The surface we are looking at is made mostly of loops, with aromatic side chains set among charged and polar ones. It belongs to nuclear receptor 2C2-associated protein from Agaricomycetes, and a 76-residue minibinder covers it, chiefly with its third helix. All the structures and binding outcomes here are computed predictions, with nothing measured.

Here is the target: MAMDRSVVSSSTRIRVSSTLDKSVSKKHLFDSSPETCWTSAQGLPQFIHLIFDDPVAPSSLSLTFQGGFVGIRCAIYTLSTHASQLQLLTHVFPEDVNRRQSFPLDVPSSGITQFKVVFEESSDFFGRITVYDMRLDTSLPEPVL

And here is the starting binder: MSEREELKAIAIALAERIEEILEEGGDLEEALALIEILSVVLSRYAGRPIRAPEGMSRAQVRHYVRLVKEEVPELQ

This is the structural model for those sequences.
């Protein structure tokens, strides 16, 4: 089985809907630490929006939440290389747990330039979302050269 | 003092005790046991089931309790 590779790089622009405070900022989403996190402010919906310089073709989304503050209904939007606006790809329904959860993505091999996960519901009464880690991975073989 | 105000005070006191245990380098298992009790109190306070998360590290417990504690003052 080919190893998963992250499609997120240092050039990837990251936008979030809100941040509770600077100690839980978006910089923690991709730092590979299960000890640091992004936490949104109160209210729904909340989102994480990624913008790529070059097209990418992820095959899976992985999210590690804090139980009690989980986005339990997520709408996944993508901007394909041939589209002019974000299009709904699918919904995923994370469990209210701390374990890393992975969801397959059916993204065209021609790729996407934007990926947006919209948290429509939260297990938190006040609509907060806490994410320790997010990954977008491809299982495609590494290109030669 | 109303039952609601008593539940609020208990929840805050539990959250603060859990934070103290973690700050003092105390037993994570004791903190997790207190989180189970906190979940019962929060469930009565909120009027809906609130389950204690499983599998938390010390840092995750700290984040969880901080967020829960911030939630409690929003109620009257």
């Amino acid at each position: 089985m080919a190893m998963d590779r992250s499609v997120v790089s240092s050039s990837t622009r990251i936008r979030v809907s809100s941040t509770l405070d600077k100690s839980v900022s978006k910089k923690h989403l991709f730092d590979s630490s299960p000890e640091t996190c992004w936490t949104s402010a109160q209210g729904l919906p909340q989102f994480i929006h990624l913008i790529f310089d070059d097209p990418v073709a992820p095959s899976s989304l992985s999210l590690t939440f804090q139980g009690g503050f989980v986005g339990i209904r997520c709408a996944i939007y993508t901007l394909s290389t041939h589209a002019s606006q974000l299009q709904l790809l699918t919904h995923v329904f994370p469990e209210d747990v701390n374990r890393r959860q992975s969801f397959p993505l059916d993204v065209p091999s021609s790729g996407i330039t934007q990926f947006k996960v919209v948290f429509e519901e939260s297990s938190d009464f006040f609509g907060r979302i806490t994410v320790y880690d997010m990954r977008l991975d491809t299982s495609l073989p590494e290109p030669v050269l | 003092m109303s039952e609601r105000e008593e539940l609020k005070a208990i929840a805050i006191a539990l959250a603060e005790r859990i934070e103290e245990i973690l700050e003092e380098g105390g037993d994570l298992e004791e903190a997790l046991a207190l989180i189970e009790i906190l979940s019962v109190v929060l469930s009565r306070y909120a009027g809906r089931p609130i389950r204690a998360p499983e599998g938390m590290s010390r840092a995750q417990v700290r984040h969880y309790v901080r967020l829960v504690k911030e939630e409690v003052p929003e109620l009257q």

Each step makes two substitutions in the current lead, the best binder so far, and is compared with it.

## Step 1: M56L and R66N

With M56L and R66N, the modelled interaction gets weaker. The binder's Met56 only grazes the target, whereas Arg66 forms a salt bridge with target Asp21. Losing that charge pair is a plausible cause, though the variant cannot be placed reliably.

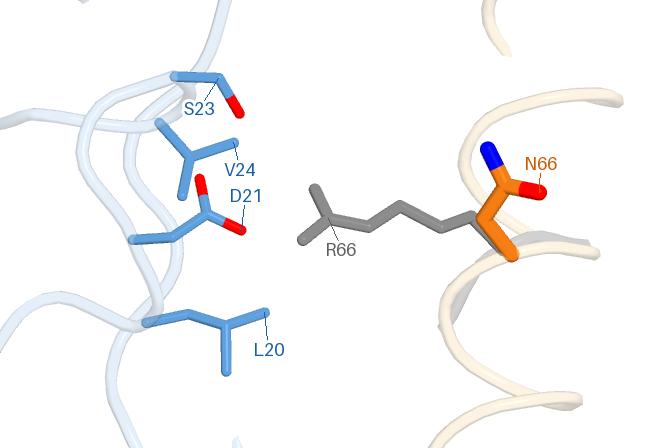
R66N beside target Asp21 and Ser23, with the old side chain gray, the new one orange and target residues blue. Here and below, any dashes link polar atoms that lie close in one sampled model; the text goes by what most predictions agree on, which may be fewer bonds.

## Step 2: S57T and Q60F

S57T with Q60F is strongly disfavored by the calculation, leaving no dependable pose. In the lead, Ser57 hydrogen-bonds to target Glu35, and Gln60 to the backbone of target Pro34. Phenylalanine adds bulk and cannot make that second bond, which may contribute.

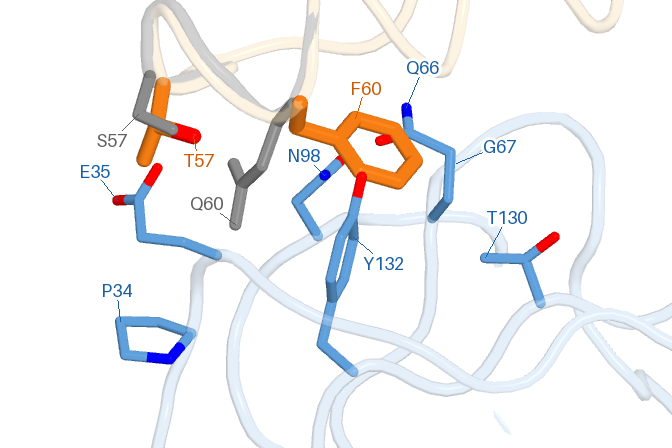
Q60F and S57T, overlaid on the earlier pose, near target Pro34, Glu35 and Tyr132.

## Step 3: E70N and E71G

E70N and E71G are predicted to strengthen binding, and both carry forward. Two salt bridges to target Arg128 disappear, and the new residues make only faint contact. But binder Glu71 also sits near the target's negative Asp124, so removing that repulsion may outweigh the losses.

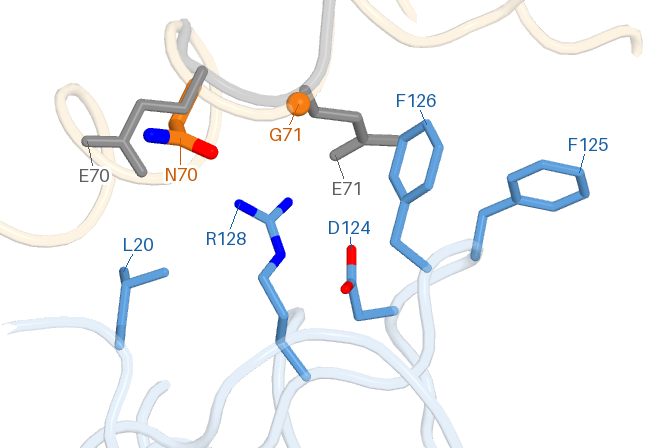
E71G and E70N with target Asp124, Phe126 and Arg128.

## Step 4: H63N and E74L

With H63N and E74L, the modelled interaction gets much stronger, and this becomes the current lead. Binder position 63 trades contacts with target Cys37 and Thr39 for hydrogen bonds to the target's Glu35 backbone and Tyr132. Leucine, like the glutamate it replaces, lies against target Phe126, but its hydrocarbon probably suits the ring better. Either substitution, or both, could be responsible.

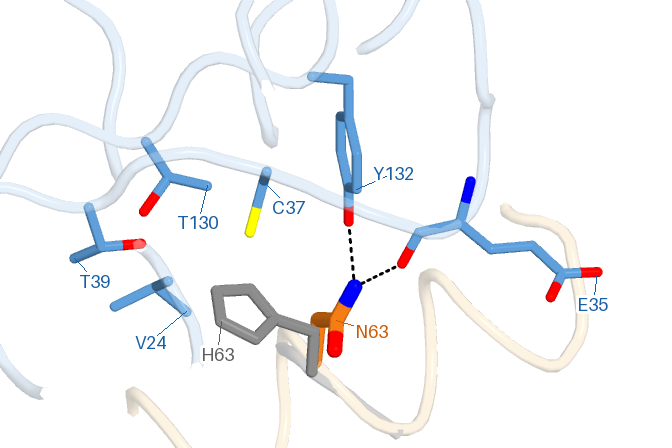
H63N among target Glu35, Cys37, Thr39 and Tyr132.

## Step 5: E54H and L75Q

The calculation disfavors E54H with L75Q. Binder position 54 still only brushes target Asn98, and position 75 still rests on target Phe126. The contacts explain little, though a polar amide may be a poorer partner for that ring.

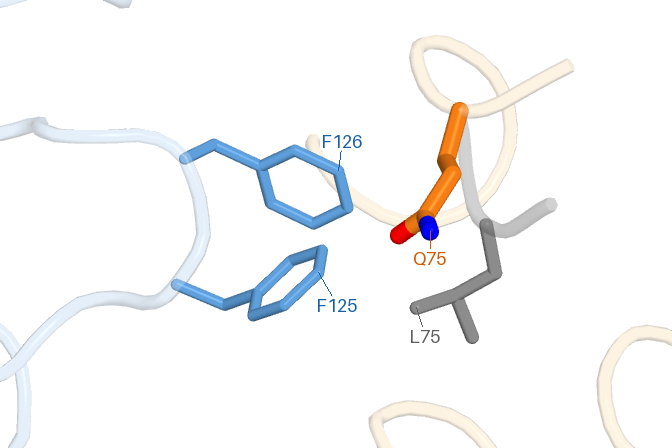
L75Q beside target Phe125 and Phe126.

## Step 6: A59F and L74E

A59F and L74E make the design far less likely to bind, by the model. The new phenylalanine reaches target Tyr132 as well as Glu35, but binder Asn63 loses its bond to the Glu35 backbone. Meanwhile, glutamate gives up leucine's packing against target Phe126.

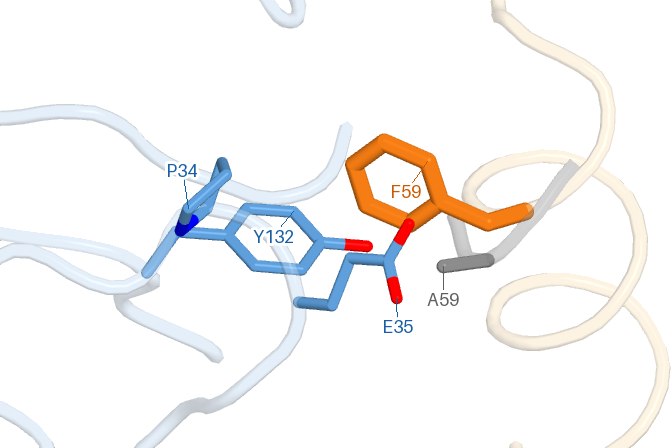
A59F with target Pro34, Glu35 and Tyr132.

## Step 7: A11Y and A59F

Pairing A11Y with A59F is predicted to weaken binding greatly. The pose shifts, binder Asn63 again loses its bond to target Glu35, and binder Leu75 leaves target Phe126. The repeated loss suggests crowding by phenylalanine, although position 11, without steady target contact, could act through the binder's fold.

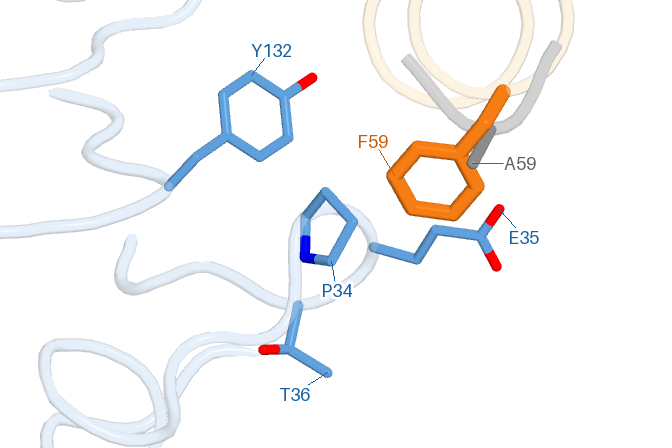
A59F near target Glu35, Thr36 and Tyr132.

## Step 8: Q60I and R66S

After Q60I and R66S, the modelled interaction is much weaker. Isoleucine stays against target Tyr132 but lacks the hydrogen bond that the lead's Gln60 now makes to target Asn98. Serine loses the salt bridge to target Asp21. Extra packing elsewhere apparently cannot compensate.

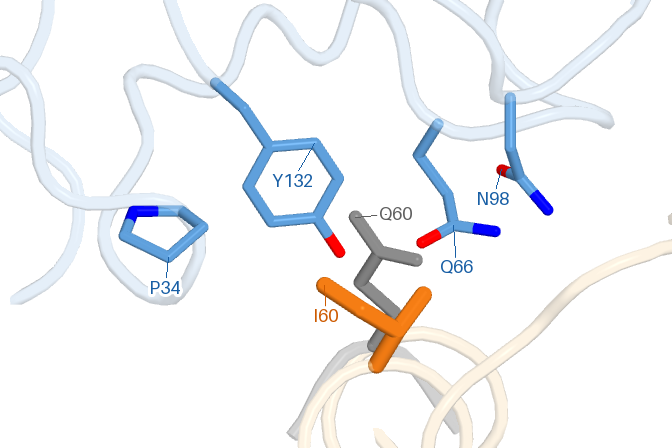
Q60I near target Asn98 and Tyr132.

## Step 9: Q60A and L67V

Q60A plus L67V is heavily disfavored by the calculation, and its placement is uncertain. The lead's Leu67 nestles against target Phe69 and Thr130. Valine is shorter and less suited to a helix, while alanine removes glutamine's amide, so both may cost something.

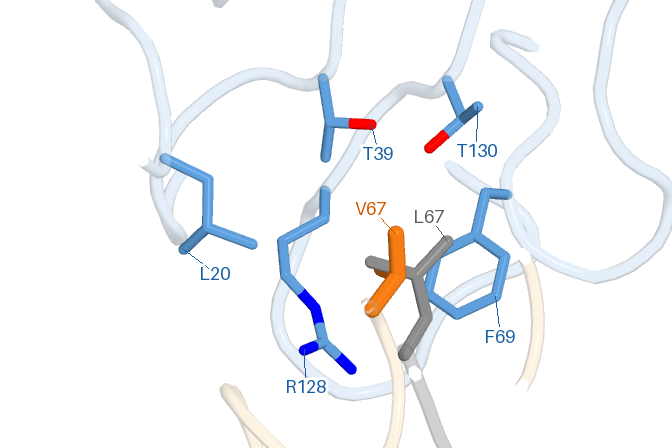
L67V among target Phe69, Arg128 and Thr130.

## Step 10: R48F and Q60N

R48F and Q60N leave predicted binding about the same, so the current lead stays. Binder position 48 loses only a marginal contact with target Phe125. Asparagine hydrogen-bonds to target Tyr132 instead of Asn98, which suggests that a shorter amide can serve here.

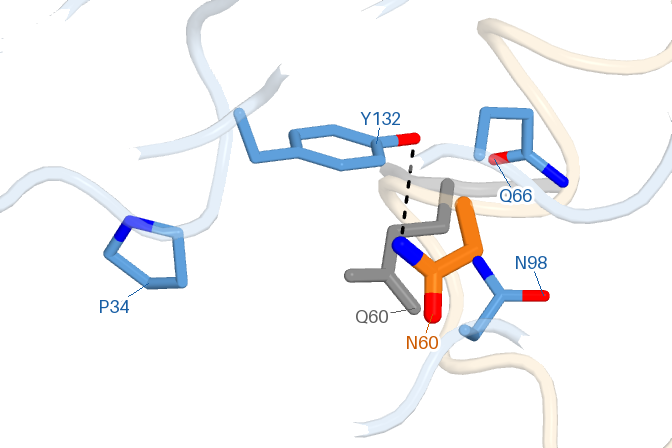
Q60N beside target Asn98 and Tyr132.

## Step 11: Q60H and L67I

With Q60H and L67I, the design is less likely to bind, by the model. Isoleucine keeps leucine's contacts and adds target Thr39, while histidine touches target Asn98 without hydrogen-bonding to it. The missing bond, or isoleucine's branching near the helix backbone, may be the cost.

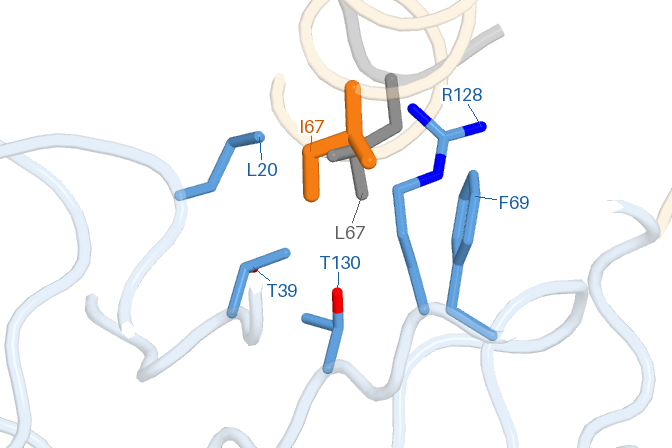
L67I with target Thr39, Phe69 and Thr130.

## Step 12: Y64R and L74F

Y64R and L74F are predicted to weaken binding sharply, and no trustworthy pose emerges. The lead's Tyr64 lies against target Gln66 and Phe69, where a flexible, charged arginine may fit poorly. The larger side chain at binder position 74 could also matter.

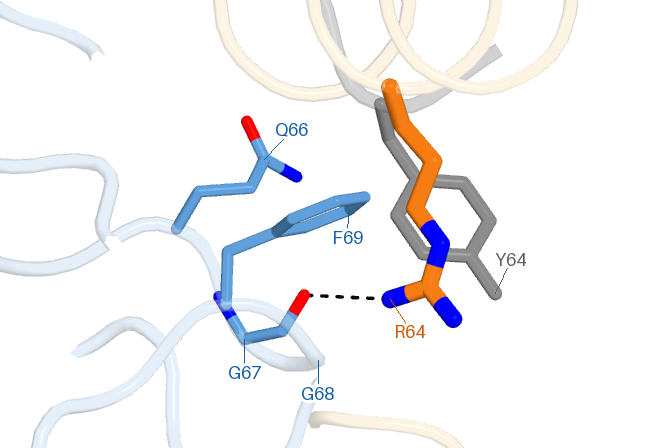
Y64R near target Gln66 and Phe69.

## Step 13: L74V and L75H

L74V with L75H makes the modelled interaction far weaker. Both of the lead's leucines press on target Phe126. Valine no longer reaches it and histidine only skims it, so the likely cause is lost hydrophobic cover of that ring.

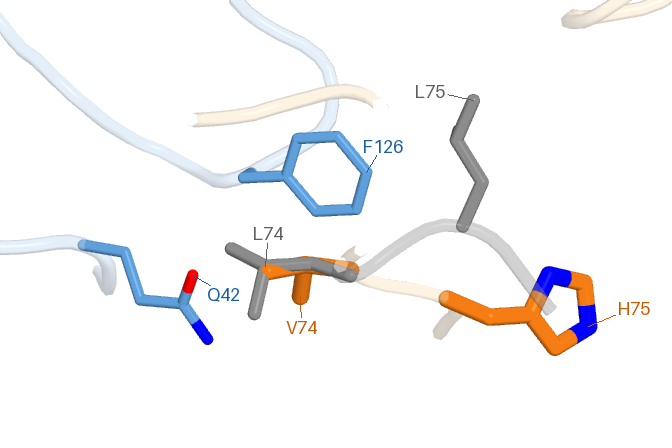
L75H and L74V with target Gln42 and Phe126.

## Step 14: P53I and Q60M

P53I and Q60M are disfavored by the calculation. Isoleucine loses proline's packing against target Gly67. Methionine gains a backbone hydrogen bond with target Gln66 but drops the bond to target Asn98. Binder Asn63, Tyr64 and Leu67 each lose a contact too, suggesting a poorer overall fit.

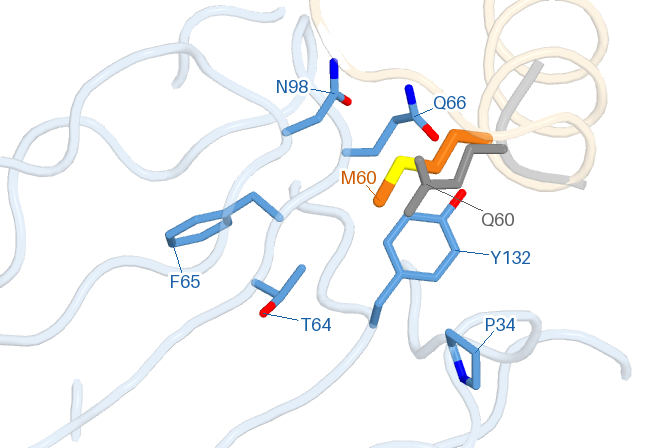
Q60M among target Gln66, Asn98 and Tyr132.

## Step 15: N70G and G71K

By the model, N70G with G71K is much less likely to bind. Lysine forms a salt bridge with target Asp124, but brings its positive charge close to target Arg128. Glycine removes the hydrogen bond from the lead's Asn70 to that arginine. These costs seem to exceed the gain.

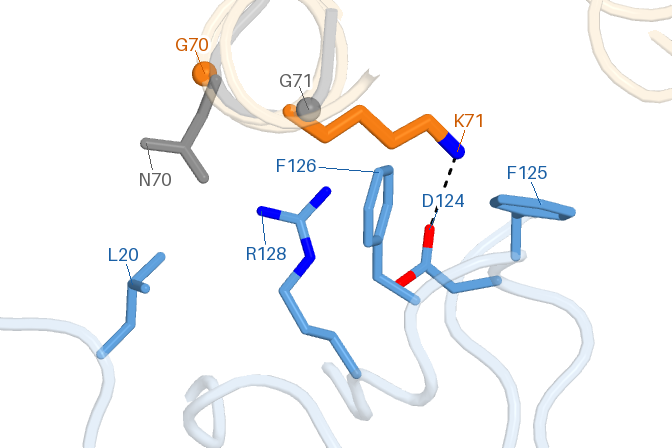
G71K and N70G near target Asp124, Phe126 and Arg128.

## Step 16: A11F and G71S

A11F and G71S are predicted to weaken binding. Serine adds packing against target Phe126 and a hydrogen bond to target Arg128, and the new phenylalanine has no lasting target contact. The contacts do not explain this result.

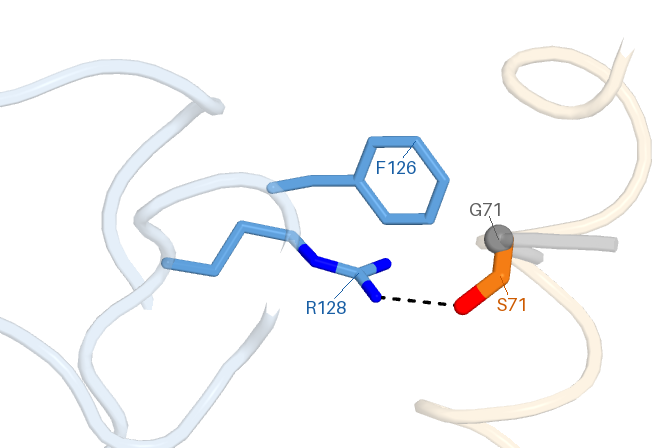
G71S beside target Phe126 and Arg128.

## Step 17: Q60E and L74E

The modelled interaction gets much weaker with Q60E and L74E. Binder Glu60 retains glutamine's contacts with target Asn98 and Tyr132, but binder Glu74 comes away from target Phe126. That points toward the lost leucine, though the added charge at 60 may contribute.

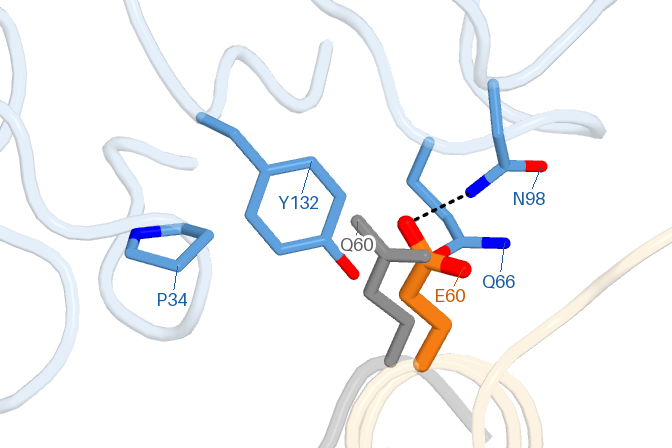
Q60E with target Asn98 and Tyr132.

## Step 18: N63G and L74E

The calculation strongly disfavors N63G with L74E and settles on no reliable pose. Glycine has no side chain to bond with target Glu35 and Tyr132, and glutamate replaces a hydrophobic partner of target Phe126. Two anchors probably go at once.

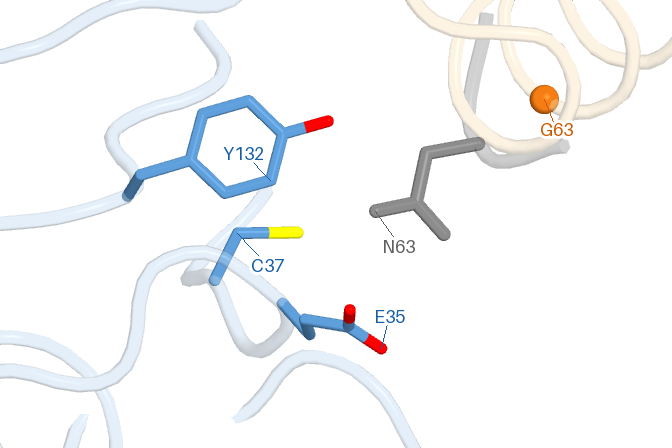
N63G near target Glu35, Cys37 and Tyr132.

## Step 19: Y64R and L74E

Y64R and L74E make binding far less likely, by the model, and the pose is again unresolved. Charged side chains replace those that cover target Phe69 and Phe126, presumably a poor match for these nonpolar rings.

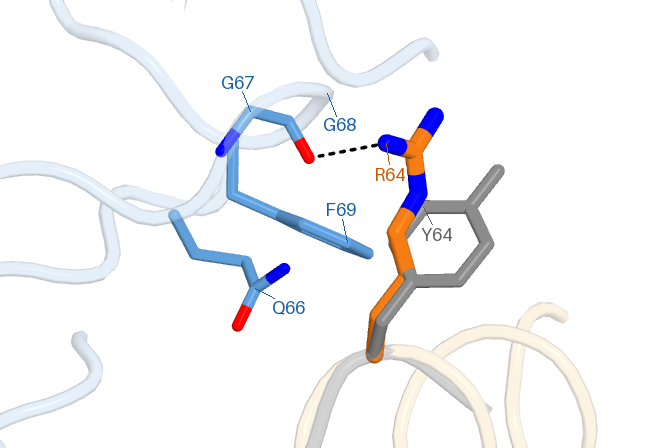
Y64R beside target Gln66, Gly67, Gly68 and Phe69.

## The resulting design

The best design overall comes from step 4 and carries H63N, E70N, E71G and E74L. Its interface is modelled with confidence, and its predicted binding is far stronger than at the start.

Here is its sequence: MSEREELKAIAIALAERIEEILEEGGDLEEALALIEILSVVLSRYAGRPIRAPEGMSRAQVRNYVRLVKNGVPLLQ

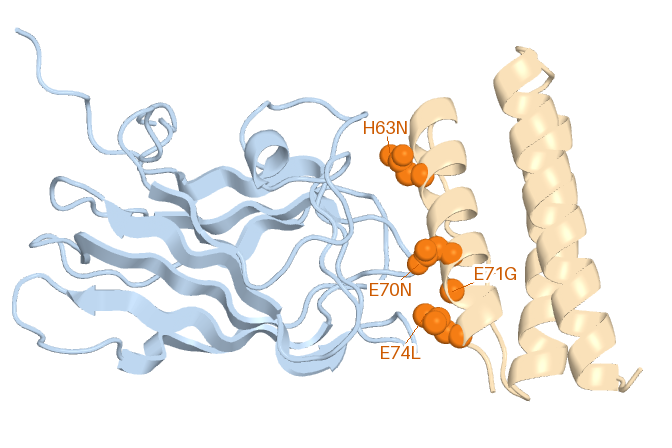
The whole final complex, with the target pale blue, the binder pale orange and side chains that differ from the start as orange spheres.

So what does this target want? Because the substitutions come in pairs, each preference is an inference. The predictions favor a helix with nonpolar cover for the target's rings: binder Tyr64 and Leu67 on target Phe69, and binder Leu74 and the adjoining Leu75 on target Phe126. Before the helix, binder Pro53 rests against target Gly67.

Around that packing, they favor well-placed polar groups on the binder: glutamine, or perhaps asparagine, at 60 near target Asn98 and Tyr132; asparagine at 63 for target Glu35 and Tyr132; arginine at 66 for target Asp21; and asparagine at 70 for target Arg128. They also favor keeping binder Ala59 and Gly71 small. They disfavor charge at binder positions 64, 71 and 74, polar replacements at 75, and bulk at 59, even where a larger side chain adds a contact.